# Tuning a helical minibinder against a lipoprotein

A proline sits on an exposed strand of this lipoprotein target, offering a neighbouring protein both a greasy ring and a backbone carbonyl. Around it lie hydrophobic and charged strand residues, with a loop to one side and a short helix to the other.

Target sequence: MRYTKLALLAPCALLLSACTTVTPAFKDIGTRSGPCVDGGPDAVAQQFYDYRIQHNNNDLTGLRPYLSDSLAKLLNDASRNPDDRTILQSDPFSSNTTLPESADVASASTIPNTDARNIPLRVELKQGTQRWQDEVLMIREGQCWAVDDVRYLGANAHAPAGTLRQVLEKR

Starting binder, 70 residues: QELSEGDRRYFQNLISSYNYYGRRNPREREEAREDFQRFLDRFDDPELRRELLEELRRRAGEDFYRYLLQ

Co-folded model of the target and the binder:
């Protein structure tokens, strides 16, 4: 029997919809213009910290795939402004001014969040005998999870700023 | 007056952290309360404080709002 009118293409769209309900997702917060890294919010955050640790630097070009569009813009603006460049000479992505030697990002898969705009993930960091915790804010941009901010939970070397965005945003 | 953009983002981050960690964990709930109290204590403007508390009530829920005010 061949009733397949073109108006019945809507049922095919519904079938595609069913395939997209496998994982509860946080709301998509817009479009994205740059490259990104595949993966869930905890995997992308872990790769962000691992990249910084492995390269022993905060090279903004290499970090770009992990960053939200707006955070990347703030970081690039700071790197290009001589008055702000010293901000990037310390590690702005952590409570400590020295790059960590290891980071362990908390898993996101076990904590449901039906209305969150962002996913805050706790990160355990180590350097020598020092241990501290930060909270990385992950957002969904288009199809990508990206770092949008960091909240300093350790002995905060950036005080009075409590977050990376506060460090980068002029007053 | 108004919050700076940085202070507004910080407040939003506190709300997100509470909603993710603090709803079912008493230790996290108390830490969130302390964080919110320290943030609110930075501002003397009664109207601003009221607006922030009302936003917290809407986004973090009635139970936490009452917990904060104890």
């Amino acid at each position: 029997m061949r009733y397949t009118k073109l108006a019945l293409l809507a049922p095919c769209a519904l079938l595609l919809s069913a395939c997209t309900t496998v994982t509860p997702a946080f709301k998509d917060i817009g479009t994205r213009s740059g490259p990104c890294v595949d993966g869930g919010p905890d995997a992308v955050a872990q790769q962000f910290y691992d990249y910084r640790i492995q390269h022993n630097n905060n090279d903004l070009t290499g970090l770009r795939p992990y960053l939200s569009d707006s955070l990347a813009k703030l970081l690039n603006d700071a790197s290009r402004n001589p008055d702000d460049r010293t901000i990037l000479q310390s590690d702005p992505f952590s409570s400590n001014t020295t790059l960590p030697e290891s980071a362990d990002v908390a898993s996101a898969s076990t904590i449901p969040n039906t209305d969150a705009r962002n996913i805050p993930l706790r990160v355990e960091l180590k350097q020598g005998t020092q241990r501290w915790q930060d909270e990385v804010l992950m957002i969904r941009e288009g199809q990508c999870w990206a770092v949008d901010d960091v909240r300093y939970l350790g002995a905060n070397a950036h005080a009075p700023a409590g977050t990376l965005r506060q460090v980068l945003e002029k007053r | 007056q108004e919050l700076s953009e940085g202070d507004r983002r910080y407040f939003q981050n506190l709300i997100s952290s509470y909603n993710y960690y603090g709803r079912r964990n008493p230790r996290e709930r108390e830490e969130a309360r302390e964080d919110f109290q320290r943030f609110l204590d930075r501002f003397d403007d009664p109207e601003l404080r009221r607006e922030l508390l009302e936003e917290l009530r809407r986004r973090a829920g009635e139970d936490f709002y009452r917990y904060l005010l104890q």

All structures and binding outcomes here were computed rather than measured.

The binder initially laid its first helix across the site, with Y20 and Y21 against that proline, the target's P120. From the binder's second helix, E28 and D35 formed salt bridges with target R122 and R151, respectively. Each candidate was built on the running best and compared with it.

## 1. Candidate Y10N

The Y10N variant's affinity for the target was estimated to be lower than that of the starting design. In the binder's first helix, Y10 had rested against target T163, whereas asparagine only grazed T163 and Q166. The smaller, more polar side chain probably covered this patch less well, and tyrosine stayed.

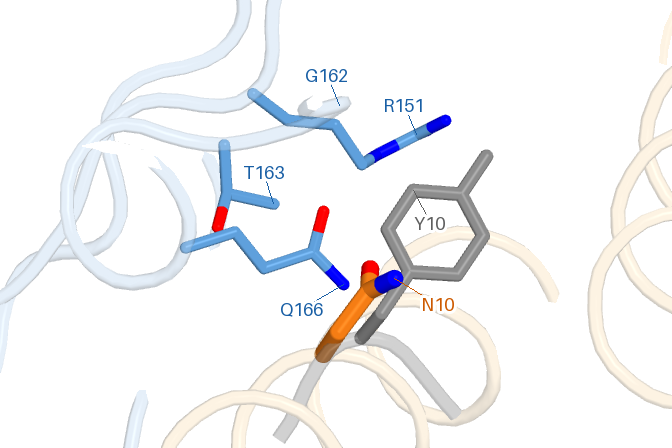
Y10N near target R151, T163 and Q166, with the old side chain gray, the new one orange and target residues blue. These views use one predicted model apiece and draw its polar contacts as dashes; the discussion ignores those that don't recur across predictions.

## 2. Candidate Y20D

With Y20D, the binder's predicted hold on the target loosened sharply. The tyrosine had lain against target N113, I119 and P120, and with aspartate no reliable binding mode emerged. A short, charged side chain is likely a poor substitute for a ring on this largely nonpolar surface. The mutation was dropped.

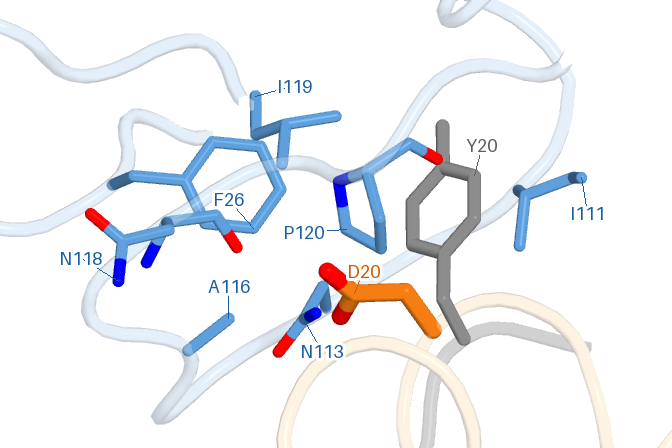
Y20D laid onto the earlier design's pose, near target I111, N113, I119 and P120.

## 3. Candidate Y21H

The way I read the prediction, Y21H was a gain for binding. Binder Y21 had leaned on target P120 and R122 and hydrogen-bonded to the backbone of both. Histidine kept the P120 backbone bond and the R122 contact, and added a hydrogen bond to target E135, while binder S16 lost touch with P120. Reaching the glutamate may have outweighed the losses. This candidate became the running best.

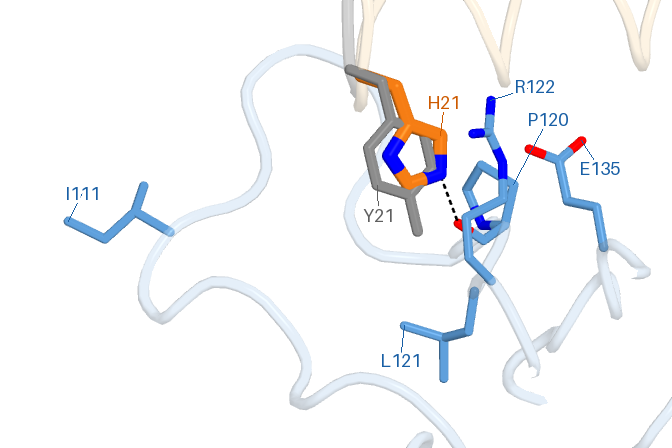
Y21H beside target P120, R122 and E135.

## 4. Candidate N19V

Affinity was estimated to be far lower for N19V than for the running best. Binder N19 had only brushed target N113 and T114, and valine made no consistent contact. Yet the binder moved: its N13 and S16 gained contacts with target L137 and P120, but its L14 left target R151, and its Y20 lost both target I119 and a backbone hydrogen bond to S109. The faint contacts at position 19 hardly explain this movement. Asparagine stayed.

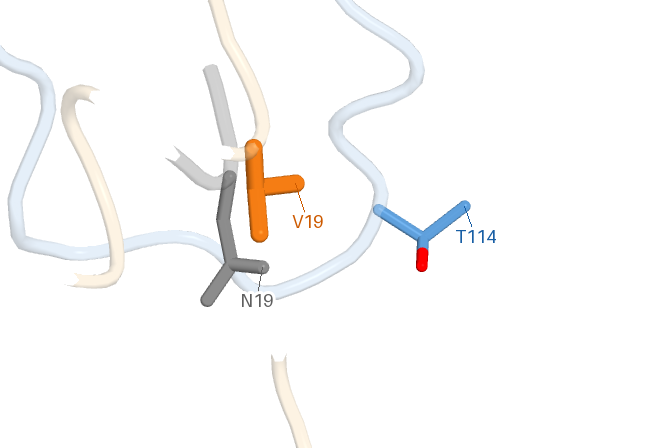
N19V near target T114.

## 5. Candidate L14M

With L14M, the modelled grip on the target weakened greatly. Leucine in the binder's first helix had pressed against target R151, which methionine scarcely reached. A branched side chain may have sat better there than a flexible one, although this small change does not account for so large a drop. Leucine was kept.

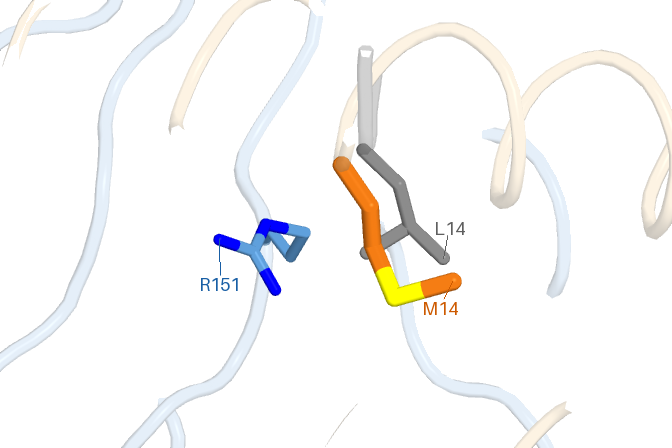
L14M next to target R151.

## 6. Candidate R9K, Y10F, H21S

As I read the calculation, R9K, Y10F and H21S together were a heavy loss for binding. Binder R9 had formed a salt bridge with target E169 while lying against the like-charged R165. Binder Y10 had covered target T163, and H21 had engaged target P120, R122 and E135. The variant could not be placed with confidence. No single mutation could be blamed, and none was kept.

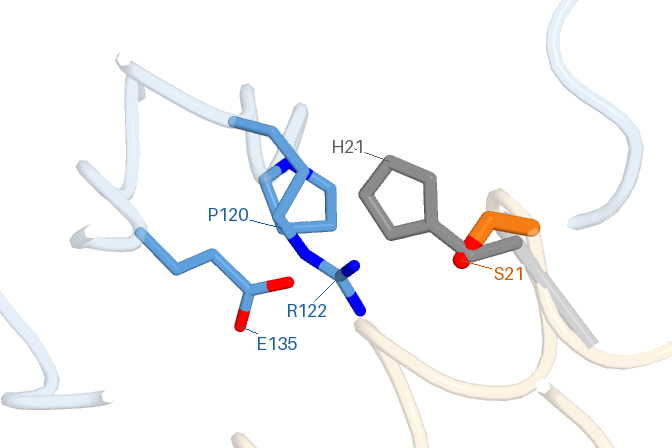
H21S laid onto the earlier design's pose, beside target P120, R122 and E135.

## 7. Candidate Y20W

The Y20W variant's predicted affinity fell well below that of the running best. Tryptophan contacted target I111 and P120 but lacked tyrosine's contact with I119 and its hydrogen bond to the S109 backbone. The binder settled differently, bringing its N13 against target L137 and breaking the bond from its H21 to target E135. The larger ring apparently could not fit without disturbing its neighbours, so tyrosine remained.

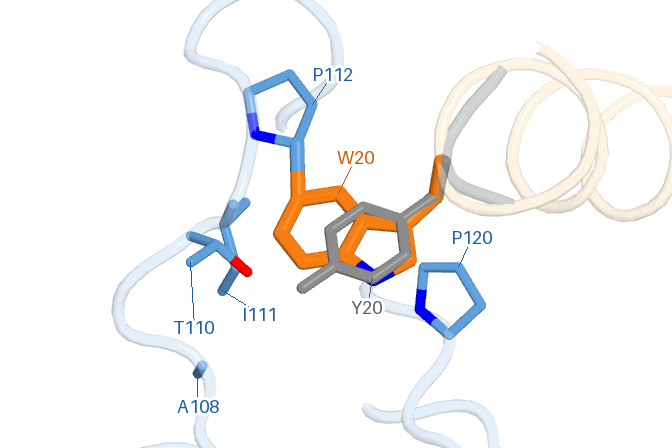
Y20W near target I111, P112 and P120, with the old binder laid onto the new pose.

## 8. Candidate R9F, S17L, E28L

With R9F, S17L and E28L, the computed hold slackened drastically. Three polar binder residues had become hydrophobic: R9, which had met target R165 and E169; S17, which had hydrogen-bonded to target R122, E135 and R151; and E28, the salt-bridge partner of R122. No credible complex was found. Leaving charged target groups without partners was a plausible cause, though the individual effects could not be separated. All three were discarded.

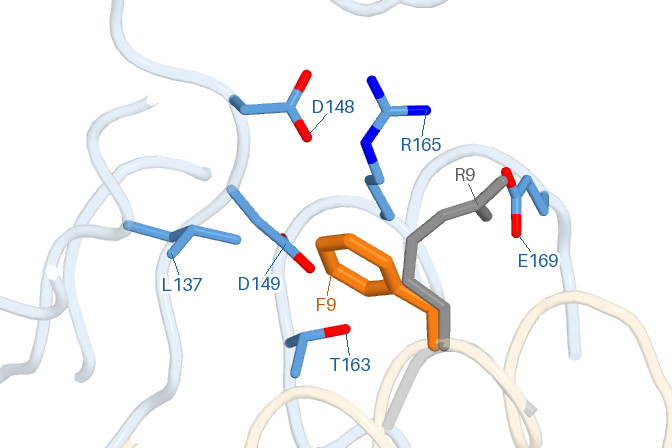
R9F laid onto the earlier design's pose, near target D148, R165 and E169.

## 9. Candidate N13Y

To my eye, N13Y was a predicted gain for binding. Asparagine, midway along the binder's first helix, had hardly reached target L137 and D149. Tyrosine nestled against E135, L137, D149 and R151, and hydrogen-bonded to both the side chain and backbone of E135. The binder repositioned, its R9 gaining a hydrogen bond to target S70 and its L14 leaving target R151. The ring seemed to fill an underused space while giving its hydroxyl polar partners. This became the running best.

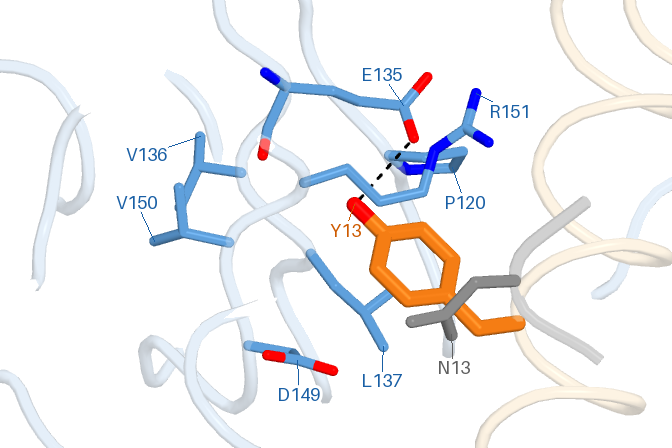
N13Y among target E135, L137, D149 and R151.

## 10. Candidate Y20F

The Y20F variant was estimated to bind more weakly than the running best. Binder Y20 now contacted target I111, I119, P120 and L121 and hydrogen-bonded to the S109 backbone. Phenylalanine retained only I119 and P120. Because the two side chains differ by just a hydroxyl, that group probably anchored the ring in place. Tyrosine was retained.

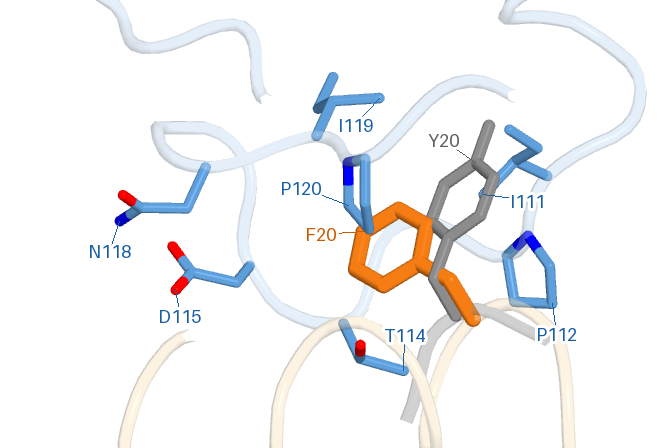
Y20F near target I111, I119 and P120.

## 11. Candidate S16W, H21Y, R49Y

With S16W, H21Y and R49Y, the binder's predicted hold tightened. Serine at binder position 16 had only skimmed target N118 and P120, whereas tryptophan lay against D115, N118 and L137 and hydrogen-bonded to D115. Restoring Y21 gave up the bond to target E135 but recovered the P120 contact and the R122 backbone bond. Position 49, in the binder's third helix, made no lasting target contact before or after.

Elsewhere, binder Y13 gained a hydrogen bond to the target's L137 backbone, and binder R9 lost its bond to target S70. The tryptophan's added surface was an attractive explanation, but it was never tested alone. All three mutations entered the running best.

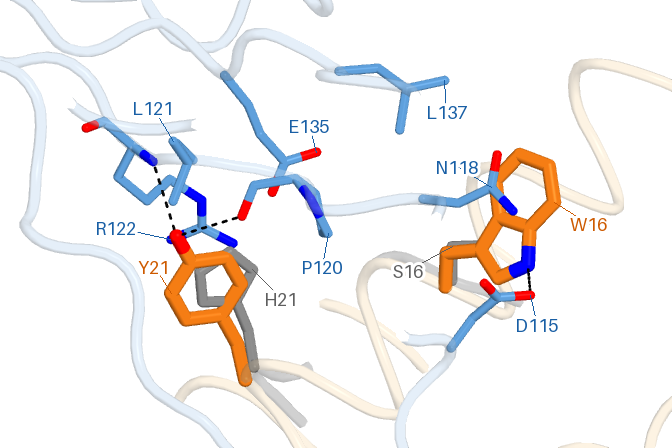
H21Y and S16W with target D115, N118, P120, R122 and L137.

## 12. Candidate R9L

My reading of the model was that R9L was a severe loss for binding. Binder R9 now formed a salt bridge with target D148 while still lying along R165. Leucine left the binder with no dependable placement. Pairing with a nearby acid apparently mattered more than relieving the like-charge contact, and arginine stayed.

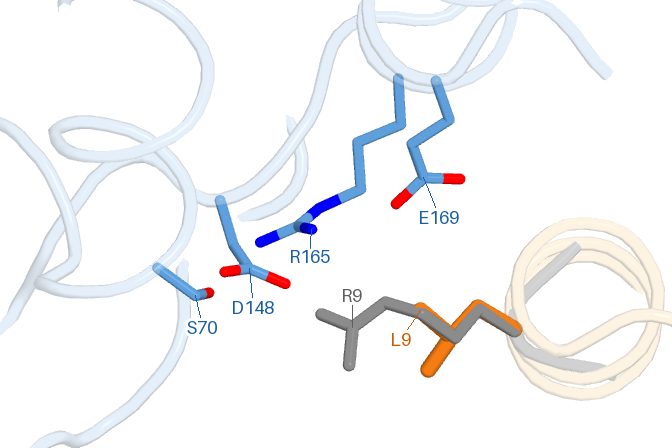
R9L laid onto the earlier design's pose, near target D148, R165 and E169.

## 13. Candidate Y13R

The estimated affinity of Y13R was far below that of the running best. Binder Y13 had been seated among target E135, L137, D149 and R151, with hydrogen bonds to E135 and the strand backbone. With arginine, the complex could not be modelled convincingly. Despite the nearby acids, a flexible cation probably could not replace the ring, and it may have been repelled by R151. It was not adopted.

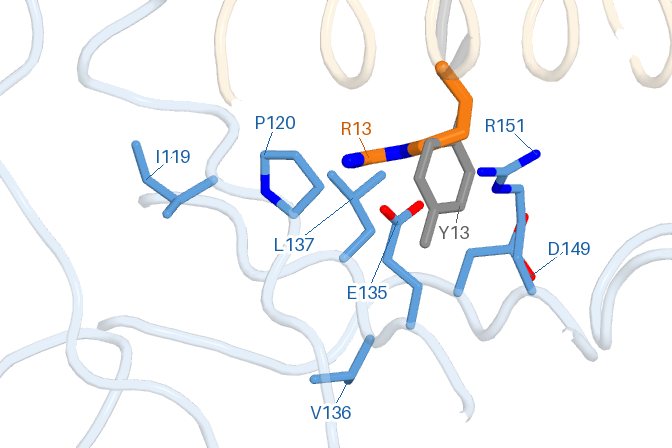
Y13R laid onto the earlier design's pose, among target E135, L137, D149 and R151.

## 14. Candidate Y20S

With Y20S, the expected hold on the target loosened dramatically. Binder Y20 had spanned target I111, T114, I119, P120 and L121 while bonding to the S109 backbone, and the serine variant found no trustworthy binding mode. Serine has a hydroxyl but presumably lacked the reach and bulk to use it here. Tyrosine again remained.

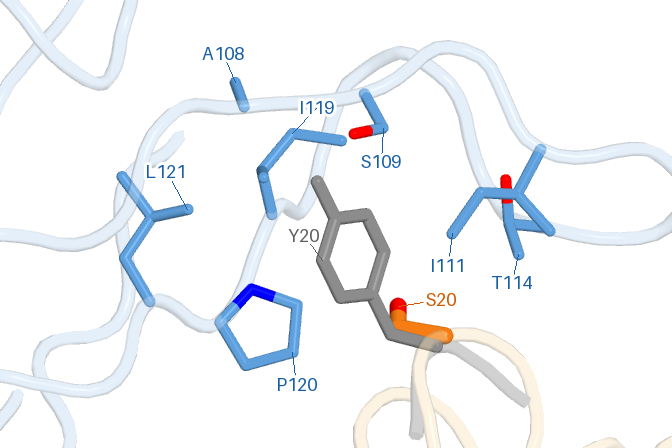
Y20S laid onto the earlier design's pose, near target S109, I111, I119, P120 and L121.

## 15. Candidate S17T

The way I saw it, S17T was a non-event for predicted binding. Threonine preserved binder S17's hydrogen bond to target E135 and added some close contact with the same residue. The extra methyl seemed tolerated without being useful, so the running best kept serine.

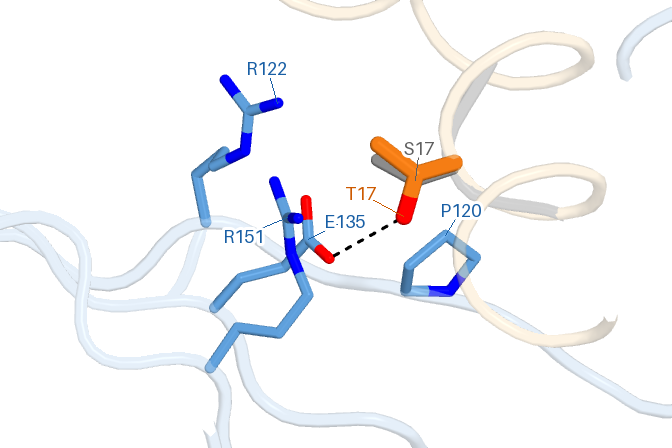
S17T beside target R122, E135 and R151.

## 16. Candidate Y13K, N19D, Y21F

The variant carrying Y13K, N19D and Y21F was estimated to have much lower affinity than the running best. It removed binder Y13's ring from the patch around target E135 and L137, put a charge on position 19, which had rested on target T114, and took the hydroxyl from Y21, which had bonded to the target's P120 and R122 backbone. No confident placement resulted. The outcome echoed Y13R, but any of the three could have contributed, and none was carried forward.

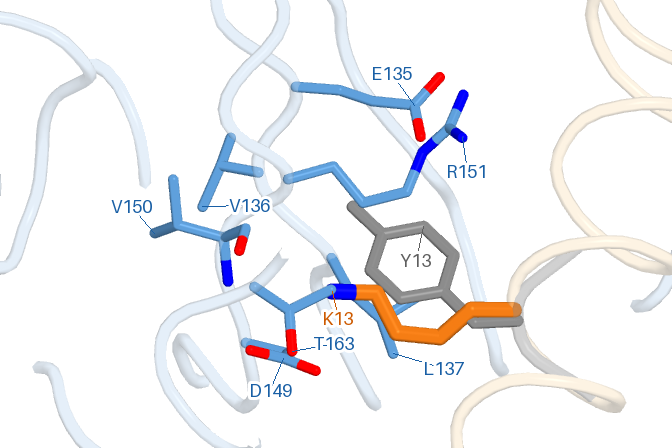
Y13K laid onto the earlier design's pose, among target E135, L137, D149 and R151.

## What this target wants from a binder

The best design overall was candidate 11, which differed from the start by N13Y, S16W and R49Y. Its interface was modelled with confidence, and it was predicted to bind far better than the starting design.

Final binder: QELSEGDRRYFQYLIWSYNYYGRRNPREREEAREDFQRFLDRFDDPELYRELLEELRRRAGEDFYRYLLQ

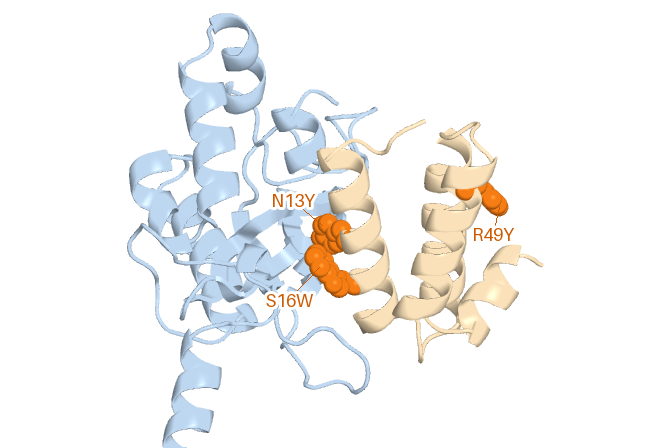
The final complex, with the target pale blue, the binder pale orange and side chains that differ from the start as orange spheres.

The predictions favored a first helix presenting aromatic side chains that can also form hydrogen bonds. They preferred tyrosine at binder position 20, covering target I111, I119, P120 and L121 and reaching the S109 backbone, and tyrosine at 13, between target E135, L137, D149 and R151. Tryptophan at 16 fitted beside target D115 and N118, though its support came from a combined change. Position 21 accommodated histidine or tyrosine against target P120 and R122, and position 10 favored tyrosine over asparagine at target T163.

Around these rings, the predictions favored arginine at binder position 9 near target D148 and a small hydroxyl side chain at 17 for target E135. Binder E28 and D35 paired with target R122 and R151 in the final model, although neither was tested alone.

The changes to avoid, by these predictions, were smaller, larger or hydroxyl-free side chains at 20, a positive charge at 13 and leucine at 9. Methionine at 14 and valine at 19 were also strongly disfavored, a reminder that modest contacts do not make a position safe to change.